# Mutations in a minibinder against ribosomal protein uS9

The target was uS9, a protein of the small ribosomal subunit, from the Patescibacteria group.

Target sequence: MVSPETEGGGRYWESVGRRKTAIARARLFTRGDKGIWVNEKTLADYFPQPKHQQMASEAIDTMNTEDRFRVTIRVRGGGTSAQAEAVRHATARALVLFNGEFRKRLKRAGFLTRDPRAKERKKFGLKKARRAPQWGKR

The site spanned strands, neighboring loops and helices, and was rich in arginine and lysine. The binder was a 69-residue miniprotein with two helices joined by a loop.

Starting sequence: QDGGPTADEVHAILFRVFEIFDRLYDILDERYGDGSPPRRAAERAQNIIMVALWRMYEEAEERERRARQ

Here is the predicted structure of the unmutated complex.
């Protein structure tokens, strides 16, 4: 029997992501049928609302890697929105393992932090408060 | 009884590991730059830990589900 987790076989890059109480493990395979599967279902079957589908695939789409990977995901806990965010986080982290050059773009987009709003606020607020990094000067 | 940590305990550990490595990455990136060998080694180490914690989380949830039946 061939499942999404084993279809195509071969090398994969694996990471775990999280949002609130939701956690997700993503695997990126370069072989096999391309697409995204969540808990043995297609992306659309698992996330019927378009906003959650878009969020779950956002890291893959932003890096223009939609047709490069077979992506398999296991996700647990939380609500549907949190699960979609956890999937985005997990796929972003896996993309960095695949190619470290993706890291800057994924970080700038906010996909590599637990709370993108908190990271974004620190960036803007700390810019004024961190004119002279005190511990870093030592 | 002593079937391992609860799902909440594993989740808390996952949280702390994410926070610790985020800080480590800031330090490594500042000192060695993006994509440095130490940075990549830390990423591999974190992934090994996170995959193990994922398995522990799944096992804890299964135990708790069985205990509710």
């Amino acid at each position: 029997m061939v499942s999404p987790e084993t279809e195509g076989g071969g090398r994969y890059w694996e990471s775990v992501g999280r949002r609130k109480t939701a956690i997700a493990r993503a695997r990126l395979f370069t072989r096999g049928d391309k697409g995204i599967w969540v808990n043995e279902k297609t992306l659309a079957d698992y996330f019927p609302q378009p906003k959650h589908q878009q969020m779950a695939s956002e890291a893959i789409d932003t890096m223009n890697t939609e047709d490069r990977f077979r992506v398999t995901i296991r996700v647990r806990g939380g609500g549907t929105s949190a699960q979609a965010e956890a999937v985005r986080h997990a796929t972003a982290r896996a993309l960095v393992l695949f190619n470290g050059e993706f890291r800057k773009r994924l970080k700038r987009a906010g996909f590599l932090t637990r709370d993108p709003r908190a990271k974004e606020r620190k960036k803007f607020g700390l810019k004024k408060a961190r004119r002279a990094p005190q511990w870093g000067k030592r | 009884q002593d079937g391992g940590p609860t799902a909440d305990e594993v989740h808390a550990i996952l949280f702390r590991v994410f926070e610790i490595f985020d800080r480590l990455y800031d330090i490594l990136d500042e000192r060695y730059g993006d994509g440095s060998p130490p940075r990549r080694a830390a990423e591999r180490a974190q992934n090994i830990i996170m995959v193990a914690l994922w398995r522990m989380y799944e096992e804890a949830e299964e135990r708790e589900r069985r205990a509710r039946q």

Every structure and binding outcome here was computed, and none was measured in an assay. Each design was made from, and compared with, the best one so far, called the baseline. Its mutations were kept only if it ranked higher.

1. R39E+W54K was predicted to bind far worse than the start. Binder R39 had sat near the like charge of target R103, while W54 had lain across the target's strands at I23, A24, R25 and R74 to R76. The variant could not be placed reliably, but replacing a broad aromatic ring with a positive charge among arginines plausibly outweighed any relief at position 39.

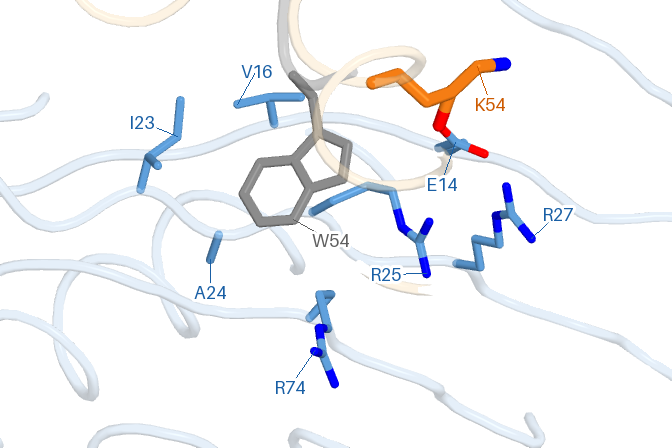
W54K near target I23, R25 and R74, with the old side chain gray, the new one orange and target residues blue. Throughout, dashed lines are the polar contacts of just the one model drawn; the text goes by what most predictions agree on, which may be fewer bonds.

2. D29G+D34S+N47D gave a large predicted loss. Both original aspartates had formed salt bridges with target R103, and N47 had hydrogen-bonded to target S15 and R93. No dependable pose emerged. Glycine and serine cannot form salt bridges, and aspartate lacks asparagine's side-chain hydrogen-bond donor, so any of the three could have contributed.

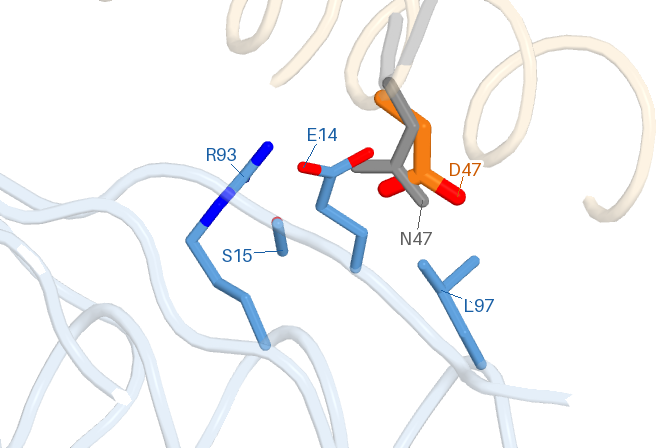
N47D, overlaid on the baseline pose, near target S15, R93 and L97.

3. H11E+V51K was expected to hurt severely. H11 had hydrogen-bonded to the backbone of target K20 and touched T21, while V51 had rested on target E14. The new charges looked complementary to their neighbors, yet the binding geometry became uncertain, suggesting that charge matching alone was not enough.

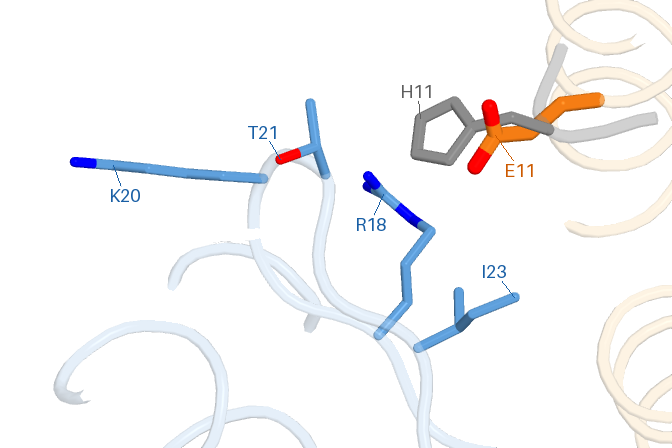
H11E, overlaid on the baseline pose, near target K20 and T21.

4. F18T+W54K was predicted to destabilize the complex greatly. F18 had packed against target G17, R18, H89 and R93, a surface that threonine is probably too small to cover. With W54 also replaced, each helix lost a large aromatic group, and no convincing arrangement remained.

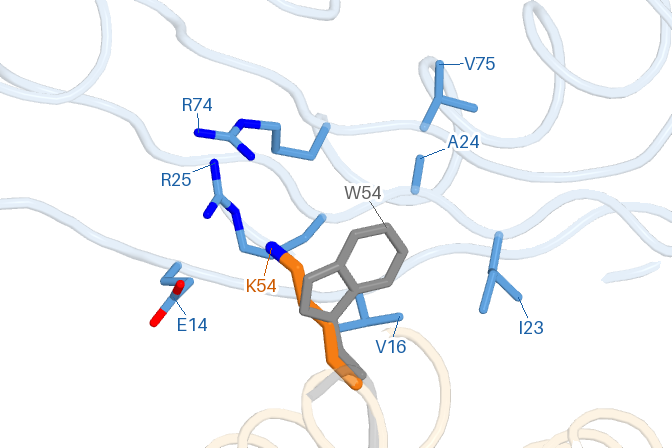
W54K, overlaid on the baseline pose, near target I23, A24 and R25.

5. E43D+E58R brought a large predicted loss. E43 had only grazed target V96, L97 and R103, whereas E58 had paired with target R76. Reversing that charge probably introduced repulsion, though the modelled complex was too uncertain to show it.

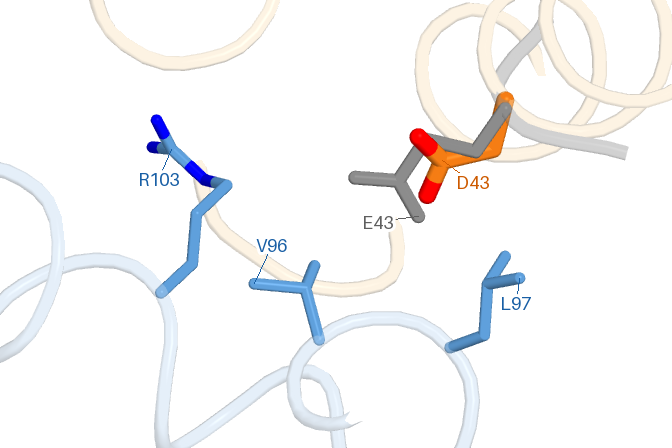
E43D, overlaid on the baseline pose, near target V96, L97 and R103.

6. E43D+Y57E+E61D was predicted to bind much worse. Y57 had covered target I23, and E61 had formed a salt bridge with target R76. The new contacts could not be established, but a carboxylate is a poor partner for isoleucine, and the shorter D61 may have fallen short of the arginine.

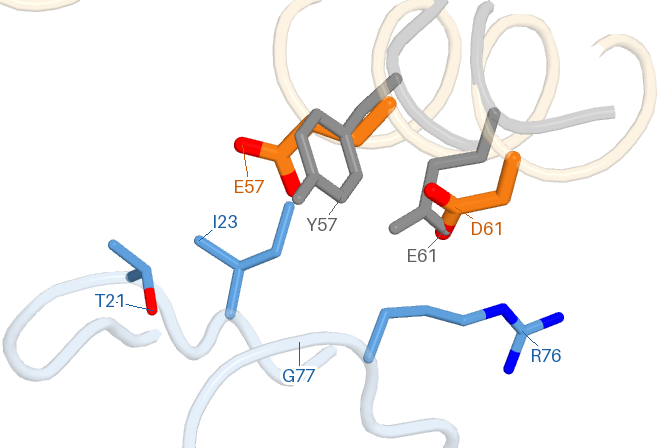
Y57E+E61D, overlaid on the baseline pose, near target I23 and R76.

7. F15K+V51N+W54M was expected to hurt badly. The original residues had packed against target R18, E14 and the patch around I23, respectively. Without a trustworthy pose, repulsion between the new lysine and target R18 was one possible cause, and loss of the tryptophan's flat surface another.

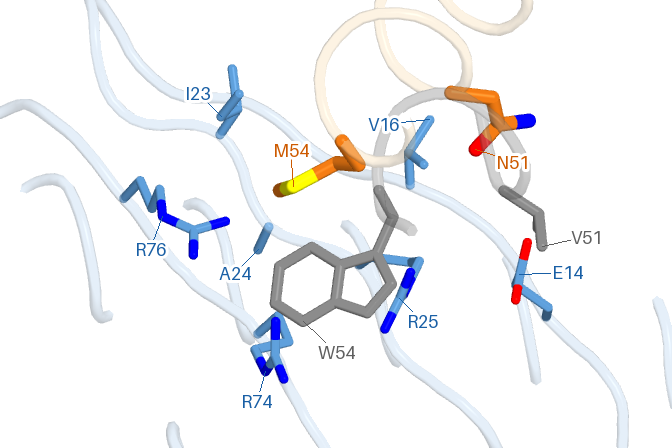
V51N+W54M near target E14, I23 and R25.

8. F15V+E58K was predicted to destabilize the complex strongly. It shrank the side chain lying against target R18 and made the acidic partner of target R76 positive. The binder's placement was unresolved, but the result echoed the charge reversal in design 5.

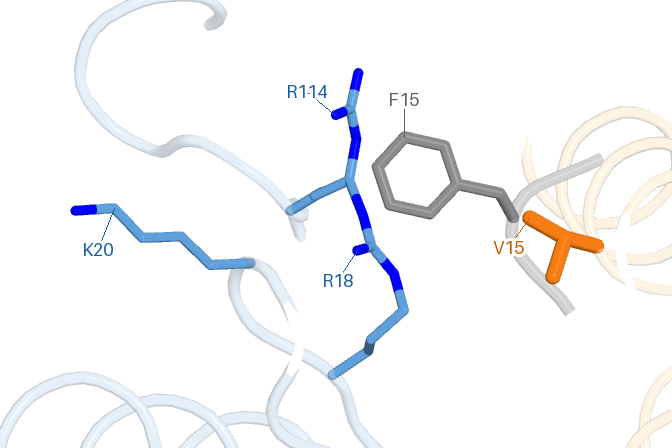
F15V, overlaid on the baseline pose, near target R18 and K20.

9. F15E+F18M+W54L was predicted to bind worse. It removed three aromatic rings that had covered target R18, H89 and the strand surface around I23, and yielded no reliable pose. Methionine and leucine remain hydrophobic, which may explain why the loss was milder than in design 4.

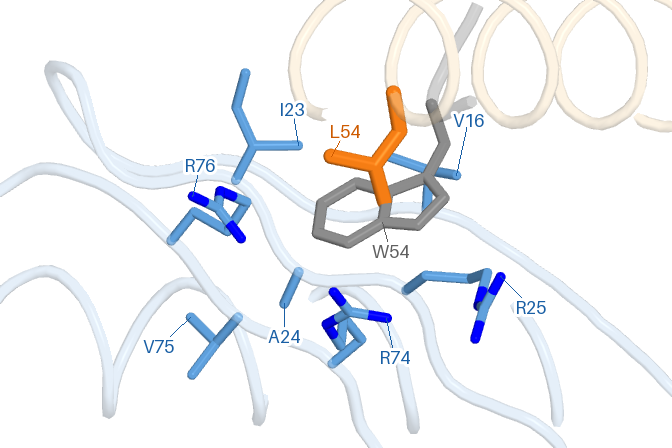
W54L near target I23, R25 and R74.

10. H11S+D34W+V51Y gave a predicted loss. S11 no longer held the target loop at K20 and T21. W34 leaned on target R103 and K107 but could not keep the salt bridge to R103, while Y51 met target E14 as valine had. The added bulk apparently did not repay the lost polar interactions.

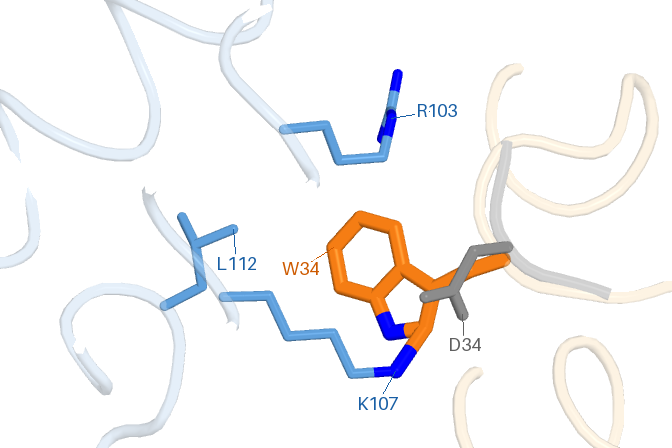
D34W near target R103 and K107, with the old binder overlaid on the new pose.

11. R39Q+E58R was predicted to bind far worse. Glutamine removed a positive charge beside target R103, but arginine again replaced the acid that had paired with target R76. No clear pose was obtained, though a third loss involving a positive residue at position 58 strengthened the case against that reversal.

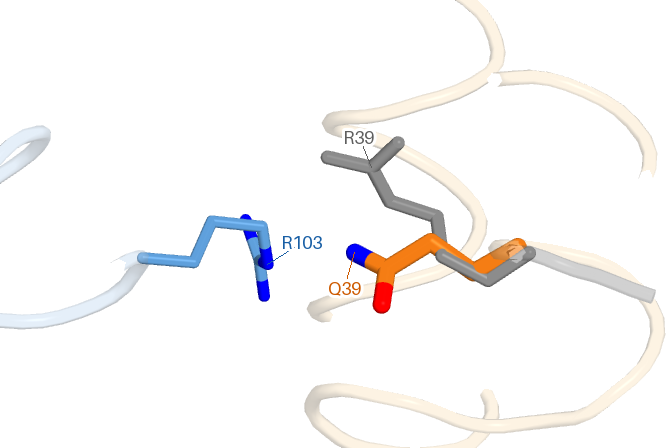
R39Q, overlaid on the baseline pose, near target R103.

12. F15I+E30D+R39Y was predicted to bind far better and became the baseline. I15 kept the contact with target R18 and added T21, while binder D22 gained a salt bridge to target R18. Y39 only brushed target R103 and R114, but the like-charge pairing with R103 was gone. Neither acid at position 30 made lasting contact. Better packing and less repulsion were both plausible causes, and this design could not separate them.

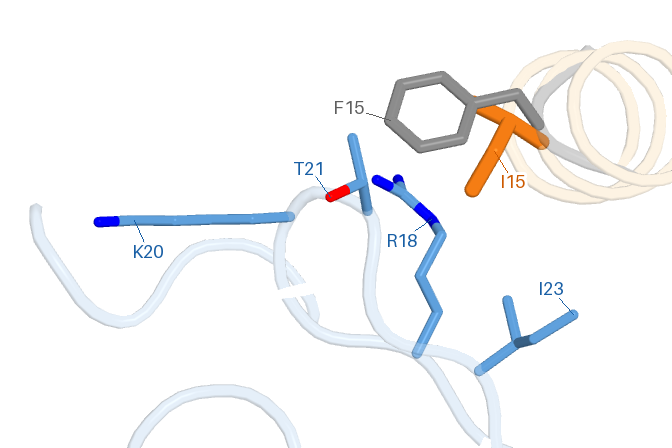
F15I near target R18 and T21, with the old binder overlaid on the new pose.

13. F18Y+D34W+M50Y produced a large predicted loss against the new baseline. Y18 added a hydrogen bond to target H89, and Y50 stayed on target V16, but W34 gave up salt bridges to target R103 and K107. Binder positions 11, 14 and 18 all lost touch with target I23, and N47 lost its bond to the backbone of target E14. The larger side chains may have shifted the helices.

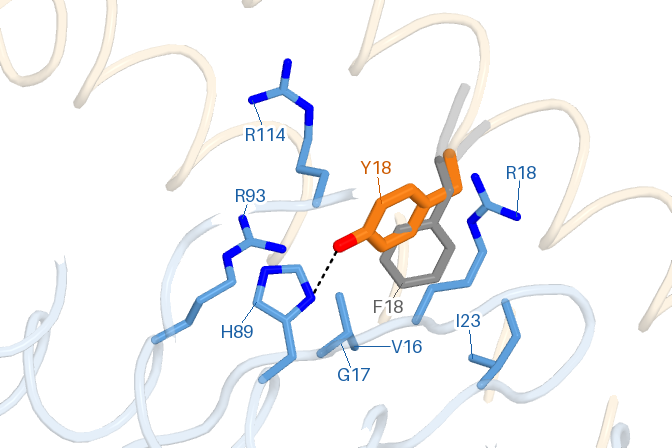
F18Y near target V16, R18, H89 and R114.

14. D26A+Y57L was expected to help, and both mutations were carried forward. A26 gave up a salt bridge with target R114, and L57 kept tyrosine's contact with target R76 but not I23. Elsewhere, H11 reached target R76 and W54 reached target V16. The local losses did not explain the gain, though the smaller residues may have let other positions settle closer.

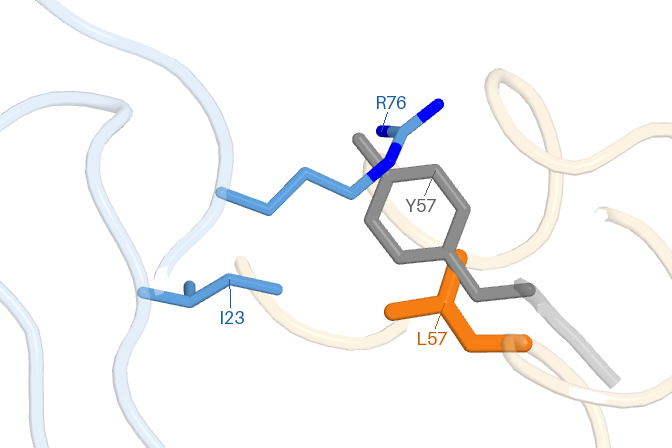
Y57L near target I23 and R76.

15. R40H+E43D+E58R was predicted to destabilize the complex. H40 made fuller contact with target R103 than arginine had, and the shortened acid at position 43 switched its salt bridge from target R103 to R93. E58 had by now paired with target R25, whereas R58 sat beside the like charge of target R74, a likely contributor to the loss.

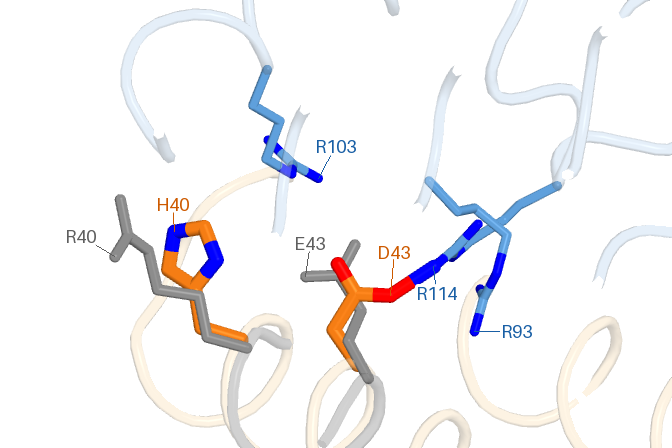
R40H+E43D near target R93, R103 and R114.

16. F18T+E43K was predicted to bind much worse. T18 hydrogen-bonded to target R18 but lost the ring's packing across target V16, G17 and R18. K43 abandoned the salt bridge to target R103 and made only glancing contacts. The new hydrogen bond seemed a poor exchange for these interactions.

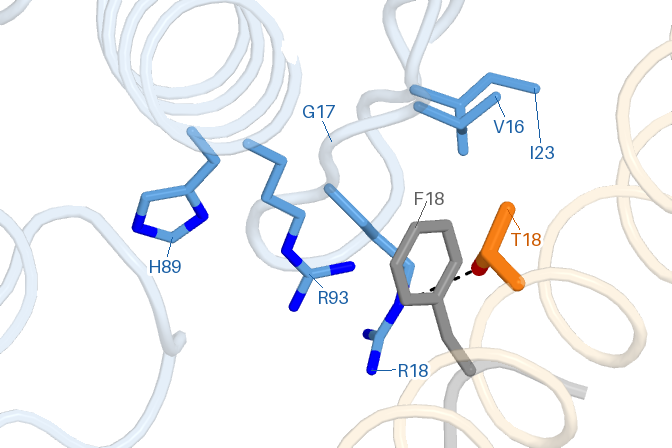
F18T near target V16, G17 and R18.

17. W54D+E58D was expected to hurt greatly. D54 formed salt bridges with target R25 and R76, and the acid at position 58 moved from target R25 to R74 and R76. However, tryptophan's packing over target V16, I23 and A24 disappeared, and H11 came away from target I23 and R76. Even on this basic surface, extra ion pairs apparently could not replace broad nonpolar contact.

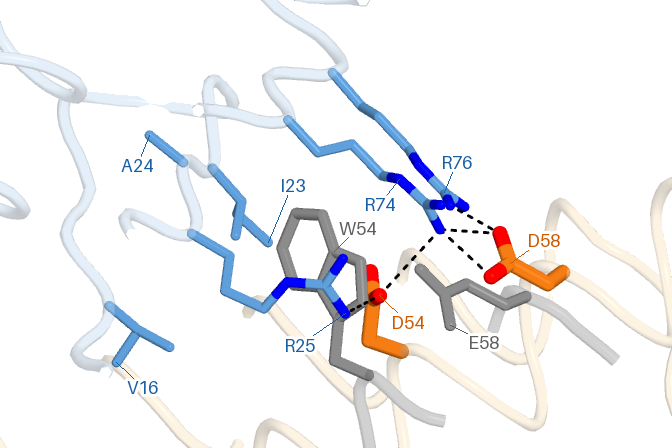
W54D+E58D near target I23, R25, R74 and R76.

18. G35D+M50S gave a predicted gain and became the baseline. Where glycine had scarcely reached target R103, D35 formed a salt bridge, and neighboring D34 exchanged its own bridge to that arginine for a backbone hydrogen bond. S50 still touched target V16, F18 gained contact with target H89, and D29 switched from target K107 to K122. The added loop acid suited its basic surroundings, but the smaller residue at position 50 may also have contributed.

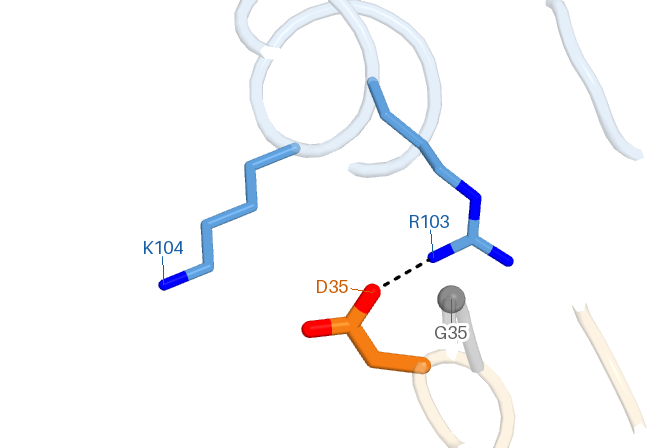
G35D near target R103 and K104.

Design 18 was the best overall and was predicted to bind far better than the start, with a confidently modelled interface. It carried F15I+D26A+E30D+G35D+R39Y+M50S+Y57L.

Final sequence: QDGGPTADEVHAILIRVFEIFDRLYAILDDRYGDDSPPYRAAERAQNIISVALWRMLEEAEERERRARQ

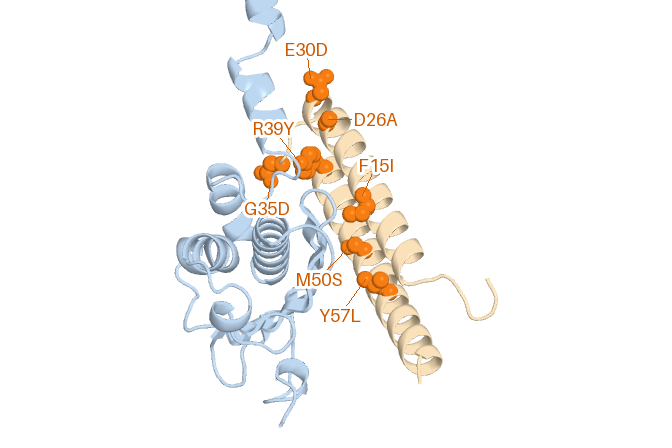
The final complex, with the target pale blue, the binder pale orange and side chains that differ from the start as orange spheres.

For this target, the predictions favored an aromatic anchor on each binder helix: F18 against target V16, G17, R18 and H89, and W54 across target V16, I23, A24, R25 and R74. Around these they favored aliphatic residues at positions 15 and 57, an uncharged tyrosine at 39 and a small side chain at 50, with H11, Q46 and N47 supplying hydrogen bonds. They also favored acids within reach of the target's basic residues: D22 for target R18 and R114, D34 for target K107 and K119, D35 and E43 for target R103, E58 for target R25, and E61 for target R76.

The predictions disfavored designs that replaced either anchor, put a positive charge at position 58, shortened or reversed the acid at 43, or traded D34 for tryptophan. Because every design combined mutations, these preferences were inferred from patterns across designs, and were best supported where the same pattern recurred.